Researcher: The target is a DUF1643 domain-containing protein from Arthrobacter. Its site is made largely of loops, with some helical stretches, and the binder is a three-helix miniprotein of 81 residues.

Target sequence: MSEIVMSLRDPLRTAVGTVSFRYQLTRQWRQRDDPSLLTVIMLNPSIADALQDDRTVRRCISLADAAGADGLRVVNLFALRSTDPEGLKAVTDAVGPENDDYILDATRTSTTMVAAWGAHAFARARAQQVFEVLHREGVNLQCWGTTKDGHPRHPLYVHSSTPLVSWSPPAA

Starting binder: SDDDEEFDKAEKLFDKKAGKGYKLVKKYFGDVDSVSTQILIYISGLNYAEKSEGKDPKDVFKEWYKELKKKLKKMKKEAEQ

Computed backbone of the complex, before any changes:
């Protein structure tokens, strides 16, 4: 299956993926020789793309800027992008074949790695898998706060002034 | 904080409605991939919420579920023809 990569019209704004998956979205609002990038790992792609921001991306930019970052990188536990409900019977891989590669690449190109994927039971095994891969690579995750059970909150569910704190998965 | 508790309540409502949507998909369309189906349902709800800025999140998720249910019933009827 051919991969379609979304073209970049502005080098400070990118979205990379296919018709079915969005693997990475980037925003940079300060131009520096060695920019400090913050990566957030969310559950799934929002509707934002290279040209269009949405509430989720705007909130992430605010949170990342408050943390001192020059730019934002978004990756996801599941790279599957929105589709019509008719596709419900056809989808067999929500993660996406290149998704782990983009998550790992973010660890090599970002100063800060943030977990923000919520507390959804259906995602628990995937979230643990991603944490274990990152932990083996020596990555220290942060978050903008946790649910009562210790899972990292989605950016829309925290105040824009919320500071980063260290994060590890809650004990089983 | 009160804001954290309000967000937790809206998220729990979303999870409950998404679970009902998943059960309905299974009922109408049989054996489907569980994780992929649940994430597609979640994407649908989060996108609806993105378009509803300024509204009470609990009301948004109730409205979203009503529309999802209507769409799934329509799809079921079309598949039966």
């Amino acid at each position: 299956m051919s991969e379609i990569v979304m073209s970049l019209r502005d080098p400070l704004r990118t979205a990379v993926g296919t018709v079915s998956f969005r693997y990475q979205l980037t925003r940079q609002w300060r131009q520096r020789d060695d920019p400090s990038l913050l990566t957030v790992i969310m559950l799934n792609p929002s509707i934002a793309d290279a040209l269009q921001d949405d509430r989720t991306v705007r909130r992430c930019i605010s949170l990342a800027d408050a943390a001192g970052a020059d730019g934002l990188r978004v990756v996801n536990l599941f790279a599957l992008r929105s589709t019509d409900p008719e596709g419900l019977k056809a989808v067999t891989d929500a993660v996406g074949p290149e998704n782990d590669d983009y998550i790992l690449d973010a660890t090599r190109t970002s100063t800060t790695m943030v977990a923000a994927w919520g507390a959804h039971a259906f995602a628990r095994a995937r979230a643990q898998q991603v944490f274990e891969v990152l932990h083996r690579e020596g990555v220290n995750l942060q978050c903008w706060g946790t649910t009562k059970d210790g899972h990292p909150r989605h950016p829309l569910y925290v105040h824009s002034s919320t500071p980063l704190v260290s994060w590890s998965p809650p004990a089983a | 904080s009160d804001d954290d508790e309000e967000f937790d309540k809206a998220e729990k409502l979303f999870d409950k409605k998404a679970g009902k949507g998943y059960k309905l998909v299974k009922k109408y369309f049989g054996d489907v991939d569980s994780v992929s189906t649940q994430i597609l349902i979640y994407i649908s709800g989060l996108n609806y919420a993105e378009k509803s800025e300024g509204k009470d999140p609990k009301d948004v998720f109730k409205e979203w579920y009503k529309e999802l249910k209507k769409k799934l019933k329509k799809m079921k009827k079309e598949a039966e023809q």

How do they meet?

Modeller: Every structure and outcome here is computed, and none comes from an assay. Binder helix 2 runs across the site, from target F78, L88 and F122 to target R55, while helix 1 lies against target H120, R153 and Y157. Each variant is compared with the template, the best design so far.

Researcher: Take the binder replacements E11->D, D33->T and E53->F together. What happens?

Modeller: E11 in helix 1 rests against target Y157. Of the two loop residues, D33 grazes target V91 and T92, while E53 contacts target R55 and forms a salt bridge with R58. Predicted binding is far weaker, and the binder cannot be placed reliably. Losing an acid beside two arginines may matter, but the three effects cannot be separated.

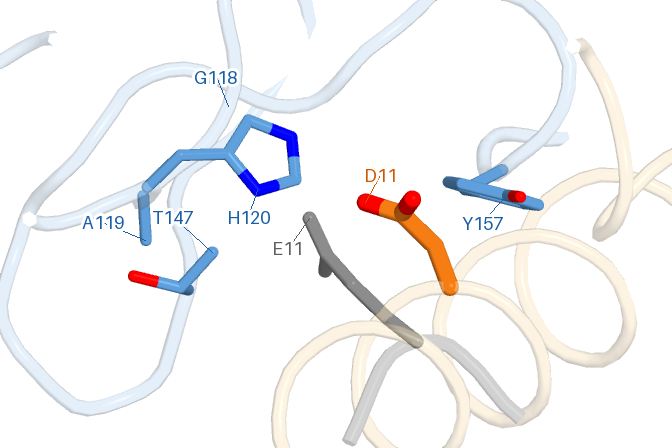
E11->D, laid onto the template's pose near target H120 and Y157, with the old side chain gray, the new one orange and target residues blue. Dashes in these pictures mark polar contacts in a single prediction; the description keeps to bonds found in a majority of the models.

Researcher: What about F7->S in helix 1?

Modeller: F7 lies against target Y157 and V158. The variant underperforms in silico and has no dependable bound arrangement. Serine is probably too small and polar to cover that surface.

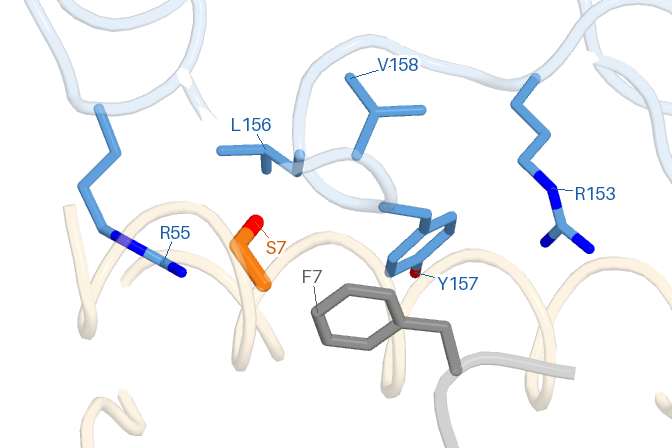
F7->S, laid onto the template's pose near target Y157 and V158.

Researcher: And I43->Q, in helix 2?

Modeller: I43 touches target N44 and S82. Predicted binding is stronger, making this the template. Glutamine keeps the S82 contact and hydrogen-bonds to N44, while binder T37 gains contact with target L88. An amide probably suits these polar loops better than a hydrocarbon does.

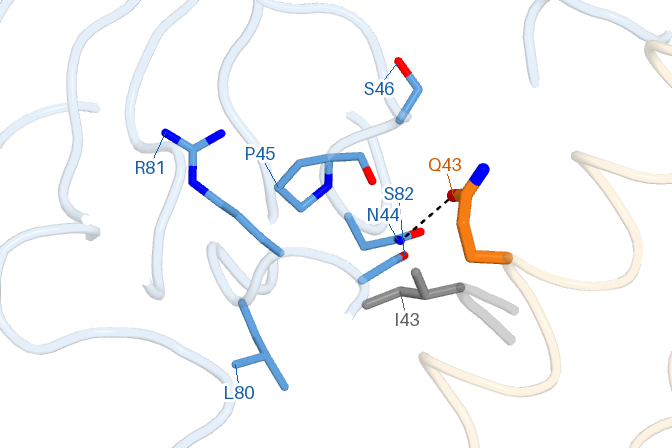
I43->Q beside target N44, P45 and S82.

Researcher: How does D33->L fare?

Modeller: This loop aspartate only brushes target V91. The replacement weakens predicted binding. Leucine makes the same marginal contact, so the interface offers no clear explanation.

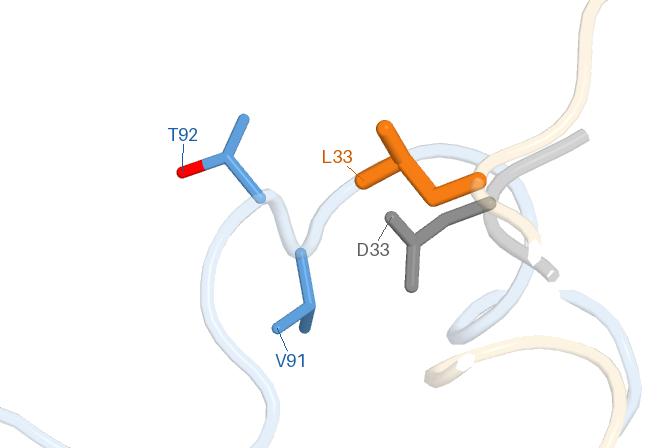
D33->L near target V91 and T92.

Researcher: What does V35->M do?

Modeller: V35, early in helix 2, sits against target F78. The variant underperforms by a wide margin in silico, and its placement is uncertain. The space beside that ring may fit compact valine but not a longer chain.

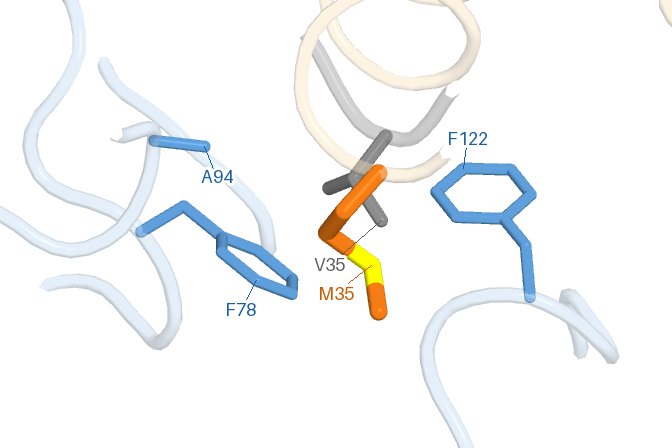
V35->M with target F78, A94 and F122.

Researcher: And F7->M?

Modeller: The template's F7 touches target Y157 and V158. Predicted binding is about the same, so the template stays. Methionine keeps only the Y157 contact, which suggests that a sizeable nonpolar side chain can serve here without being aromatic.

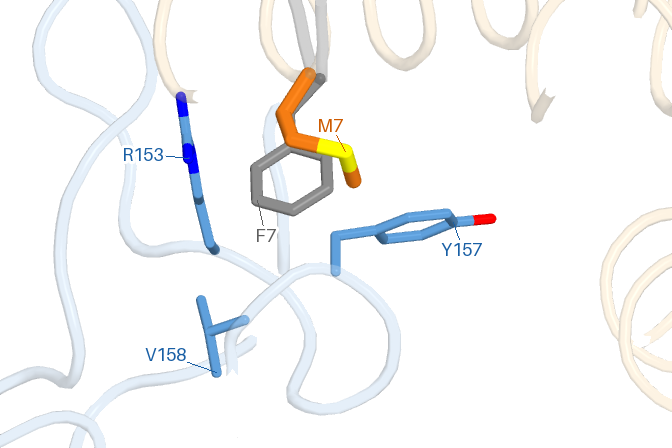
F7->M with target R153, Y157 and V158.

Researcher: What comes of combining F7->I, Q38->Y and S52->N?

Modeller: F7 again meets target Y157 and V158. In helix 2, Q38 leans on target F122, and S52 has no lasting partner. The combination outperforms the template in silico, and all three replacements carry forward. I7 contacts target R153 and Y157, Y38 stays on target F122, and N52 remains unengaged. Binder V32 and V35 gain target L88 and F122 respectively, while binder L40 loses its packing with target T83, and E50 with target D54. Pairing two aromatic rings may help, but this variant alone cannot assign credit.

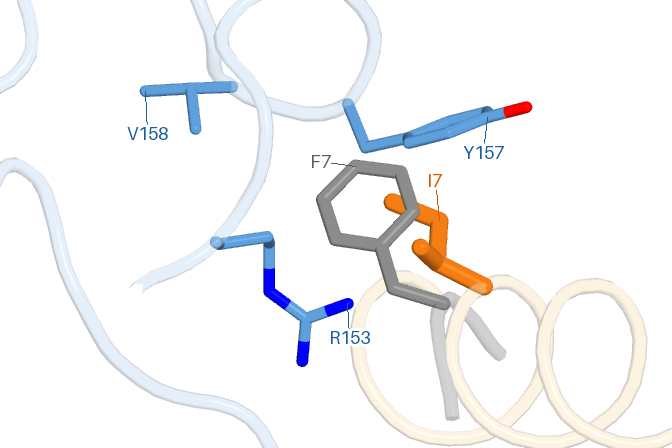
F7->I with target R153, Y157 and V158.

Researcher: What if I7->F is made alone?

Modeller: I7 is in contact with target R153 and Y157. With phenylalanine back, predicted binding is weaker. The ring trades R153 for target V158, and among other shifts, binder V32 loses target L88. Isoleucine therefore contributes in this background, perhaps because its compact, branched shape seats the binder better.

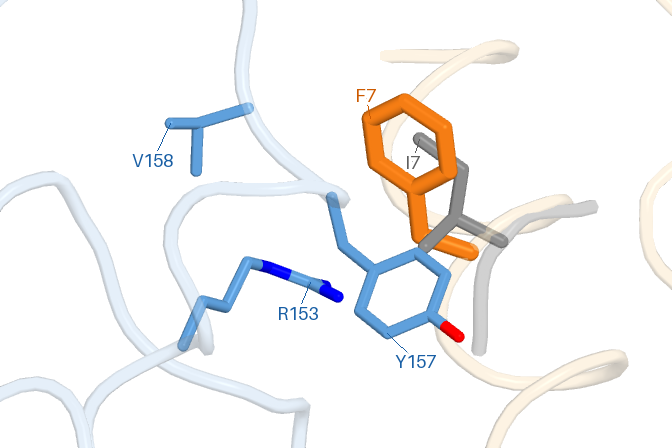
I7->F with target R153, Y157 and V158.

Researcher: How about D15->F, further along helix 1?

Modeller: D15 hydrogen-bonds to target H120. This variant underperforms in silico. Phenylalanine lies against the histidine, and contacts elsewhere are both gained and lost. Nonpolar contact apparently does not make up for the hydrogen bond.

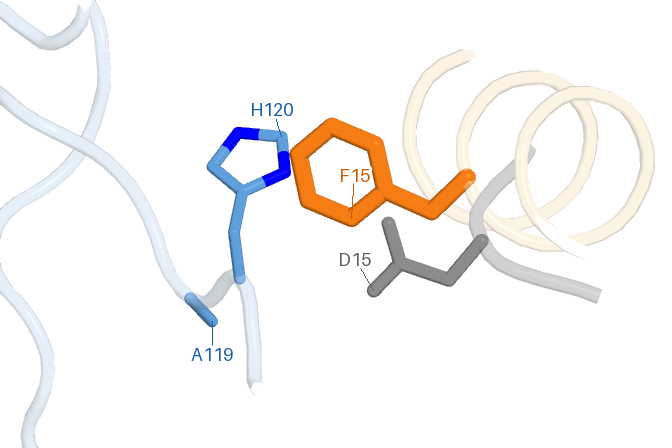
D15->F beside target A119 and H120.

Researcher: What about Y42->L, E50->Y and E53->D together?

Modeller: Y42 in helix 2 hydrogen-bonds to target H120 and touches both it and F122. E50 lies against target R55, near the like-charged D54, and binder E53 forms a salt bridge with that arginine. Predicted binding is much weaker, with no trustworthy placement. Leucine cannot make the hydrogen bond, tyrosine adds bulk and aspartate shortens the reach, so any of them could be responsible.

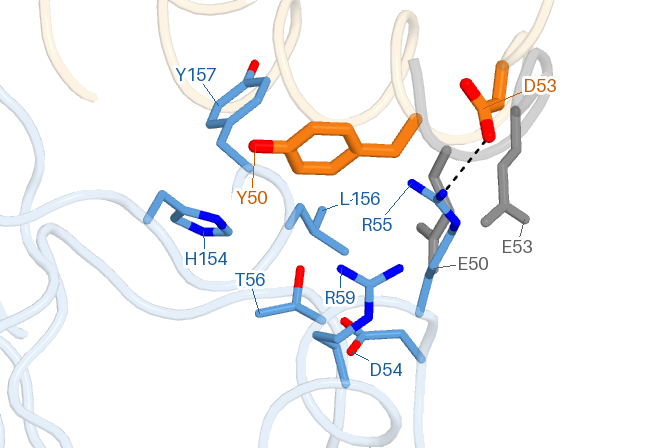
E50->Y and E53->D near target D54, R55 and R59.

Researcher: And L40->S with Y42->Q and E53->D?

Modeller: L40 in helix 2 nestles against target D84, P85 and L88. As before, Y42 engages target H120 and F122, and E53 pairs with target R55. In silico, the variant underperforms badly. S40 retains only target L88, Q42 keeps the hydrogen bond without the ring's packing, and D53 scarcely reaches the arginine. Binder D15 also loses its bond to target H120, and V32 its contact with target L88. The lost packing and salt bridge probably add up, though no replacement is isolated.

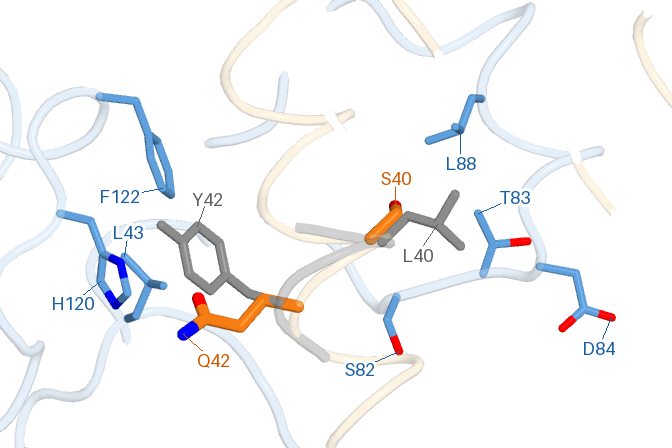
L40->S and Y42->Q with target D84, L88, H120 and F122.

Researcher: What does L46->Y do?

Modeller: L46 in helix 2 only skims target H154, L156 and Y157. Predicted binding is far stronger, and this becomes the template. Tyrosine hydrogen-bonds to target H120 and rests against H154. Binder F14 now meets H120 too, and binder Q43 bonds to the backbone of target P45 and S82. The longer, hydroxyl-tipped side chain seems to span a gap that leucine leaves open.

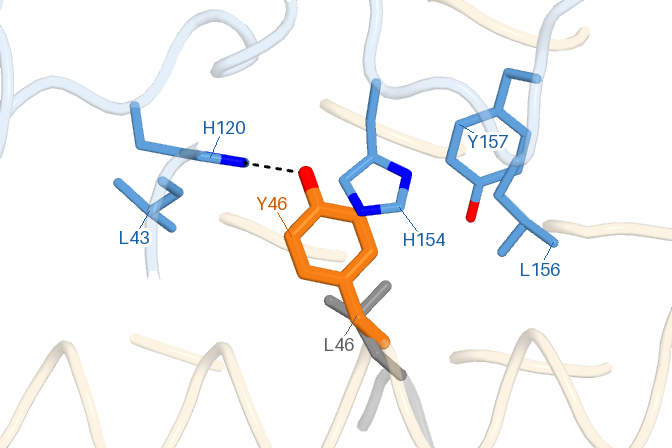
L46->Y among target H120, H154, L156 and Y157.

Researcher: How does Q43->I fare on this template?

Modeller: Q43 has those backbone bonds and a further hydrogen bond to target S82. The variant underperforms heavily in silico and finds no reliable position. Isoleucine's side chain can make none of those bonds, which fits the earlier preference for glutamine.

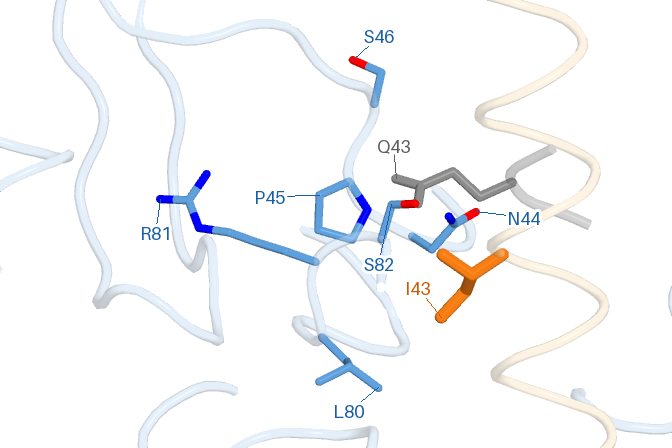
Q43->I beside target N44, P45 and S82.

Researcher: And D15->M?

Modeller: D15 still hydrogen-bonds to target H120. Predicted binding becomes far weaker. Methionine merely touches the histidine, binder F14 loses contact with it, and binder Q43 loses a bond to target S82. Both nonpolar replacements here point to a need for a hydrogen-bonding partner.

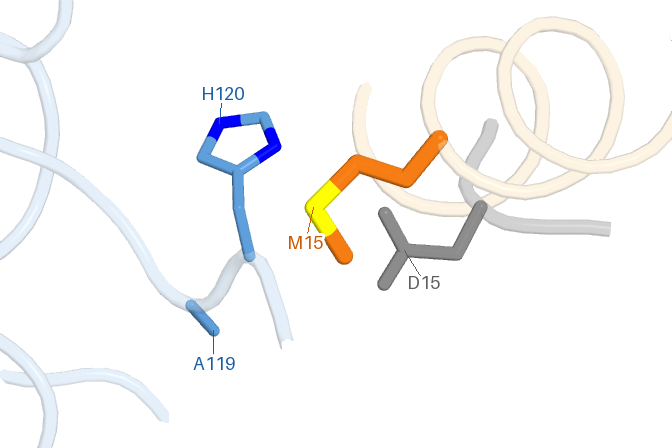
D15->M beside target A119 and H120.

Researcher: What about E50->I?

Modeller: E50, late in helix 2, contacts target D54, R55 and L156. It hydrogen-bonds to target T56 and has a backbone hydrogen bond with R55. The result is much weaker predicted binding, with the bound geometry unresolved. Isoleucine removes the like charge near D54, but glutamate's polar contacts probably outweigh that repulsion.

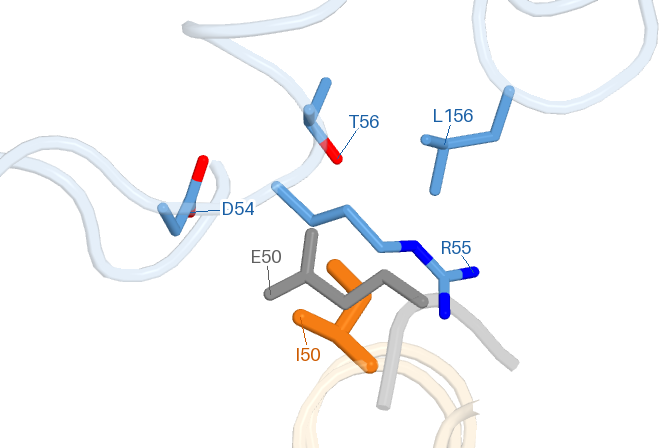
E50->I with target D54, R55, T56 and L156.

Researcher: And its neighbour, A49->G?

Modeller: A49 makes only glancing contact with target L156 and Y157. The variant greatly underperforms in silico and cannot be positioned with confidence. Such light contacts hardly explain that, but glycine's flexibility may destabilize helix 2.

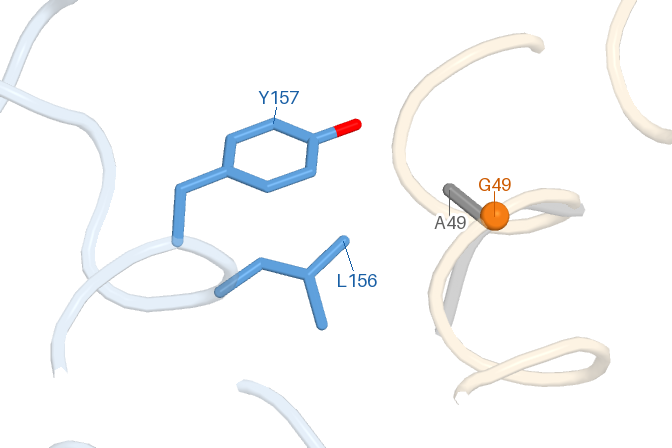
A49->G, laid onto the template's pose near target L156 and Y157.

Researcher: Which design comes out best overall?

Modeller: The one carrying F7->I, Q38->Y, I43->Q, L46->Y and S52->N. Its predicted binding is far stronger than the starting binder's, and its interface is modelled with confidence.

Its sequence: SDDDEEIDKAEKLFDKKAGKGYKLVKKYFGDVDSVSTYILIYQSGYNYAEKNEGKDPKDVFKEWYKELKKKLKKMKKEAEQ

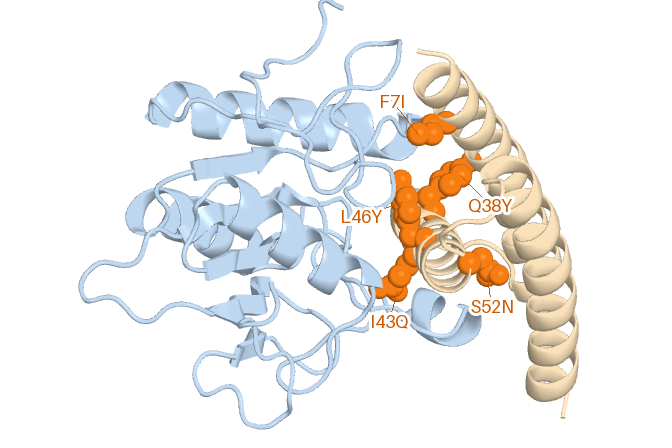
The whole final complex, with the target pale blue, the binder pale orange and side chains that differ from the start as orange spheres.

Researcher: What does this target want from a binder?

Modeller: The predictions favor hydrogen-bonding side chains at the centre: glutamine at binder position 43 for the target's P45 and S82 loops, tyrosine at 46 for target H120 and H154, and aspartate at 15 for that same H120. At position 7 they favor a nonpolar residue against target Y157, with isoleucine ahead of phenylalanine. They also favor keeping compact V35 against target F78, and E50 beside target R55 and T56.

Binder Y38 and Y42 against target F122, L40 against target L88, and E53 near the target's arginines complete the modelled interface, though their support comes only from combined replacements. The predictions argue against serine at 7, leucine at 33, methionine at 35 and glycine at 49, and against trading the polar side chains at 15, 43 or 50 for hydrophobic ones.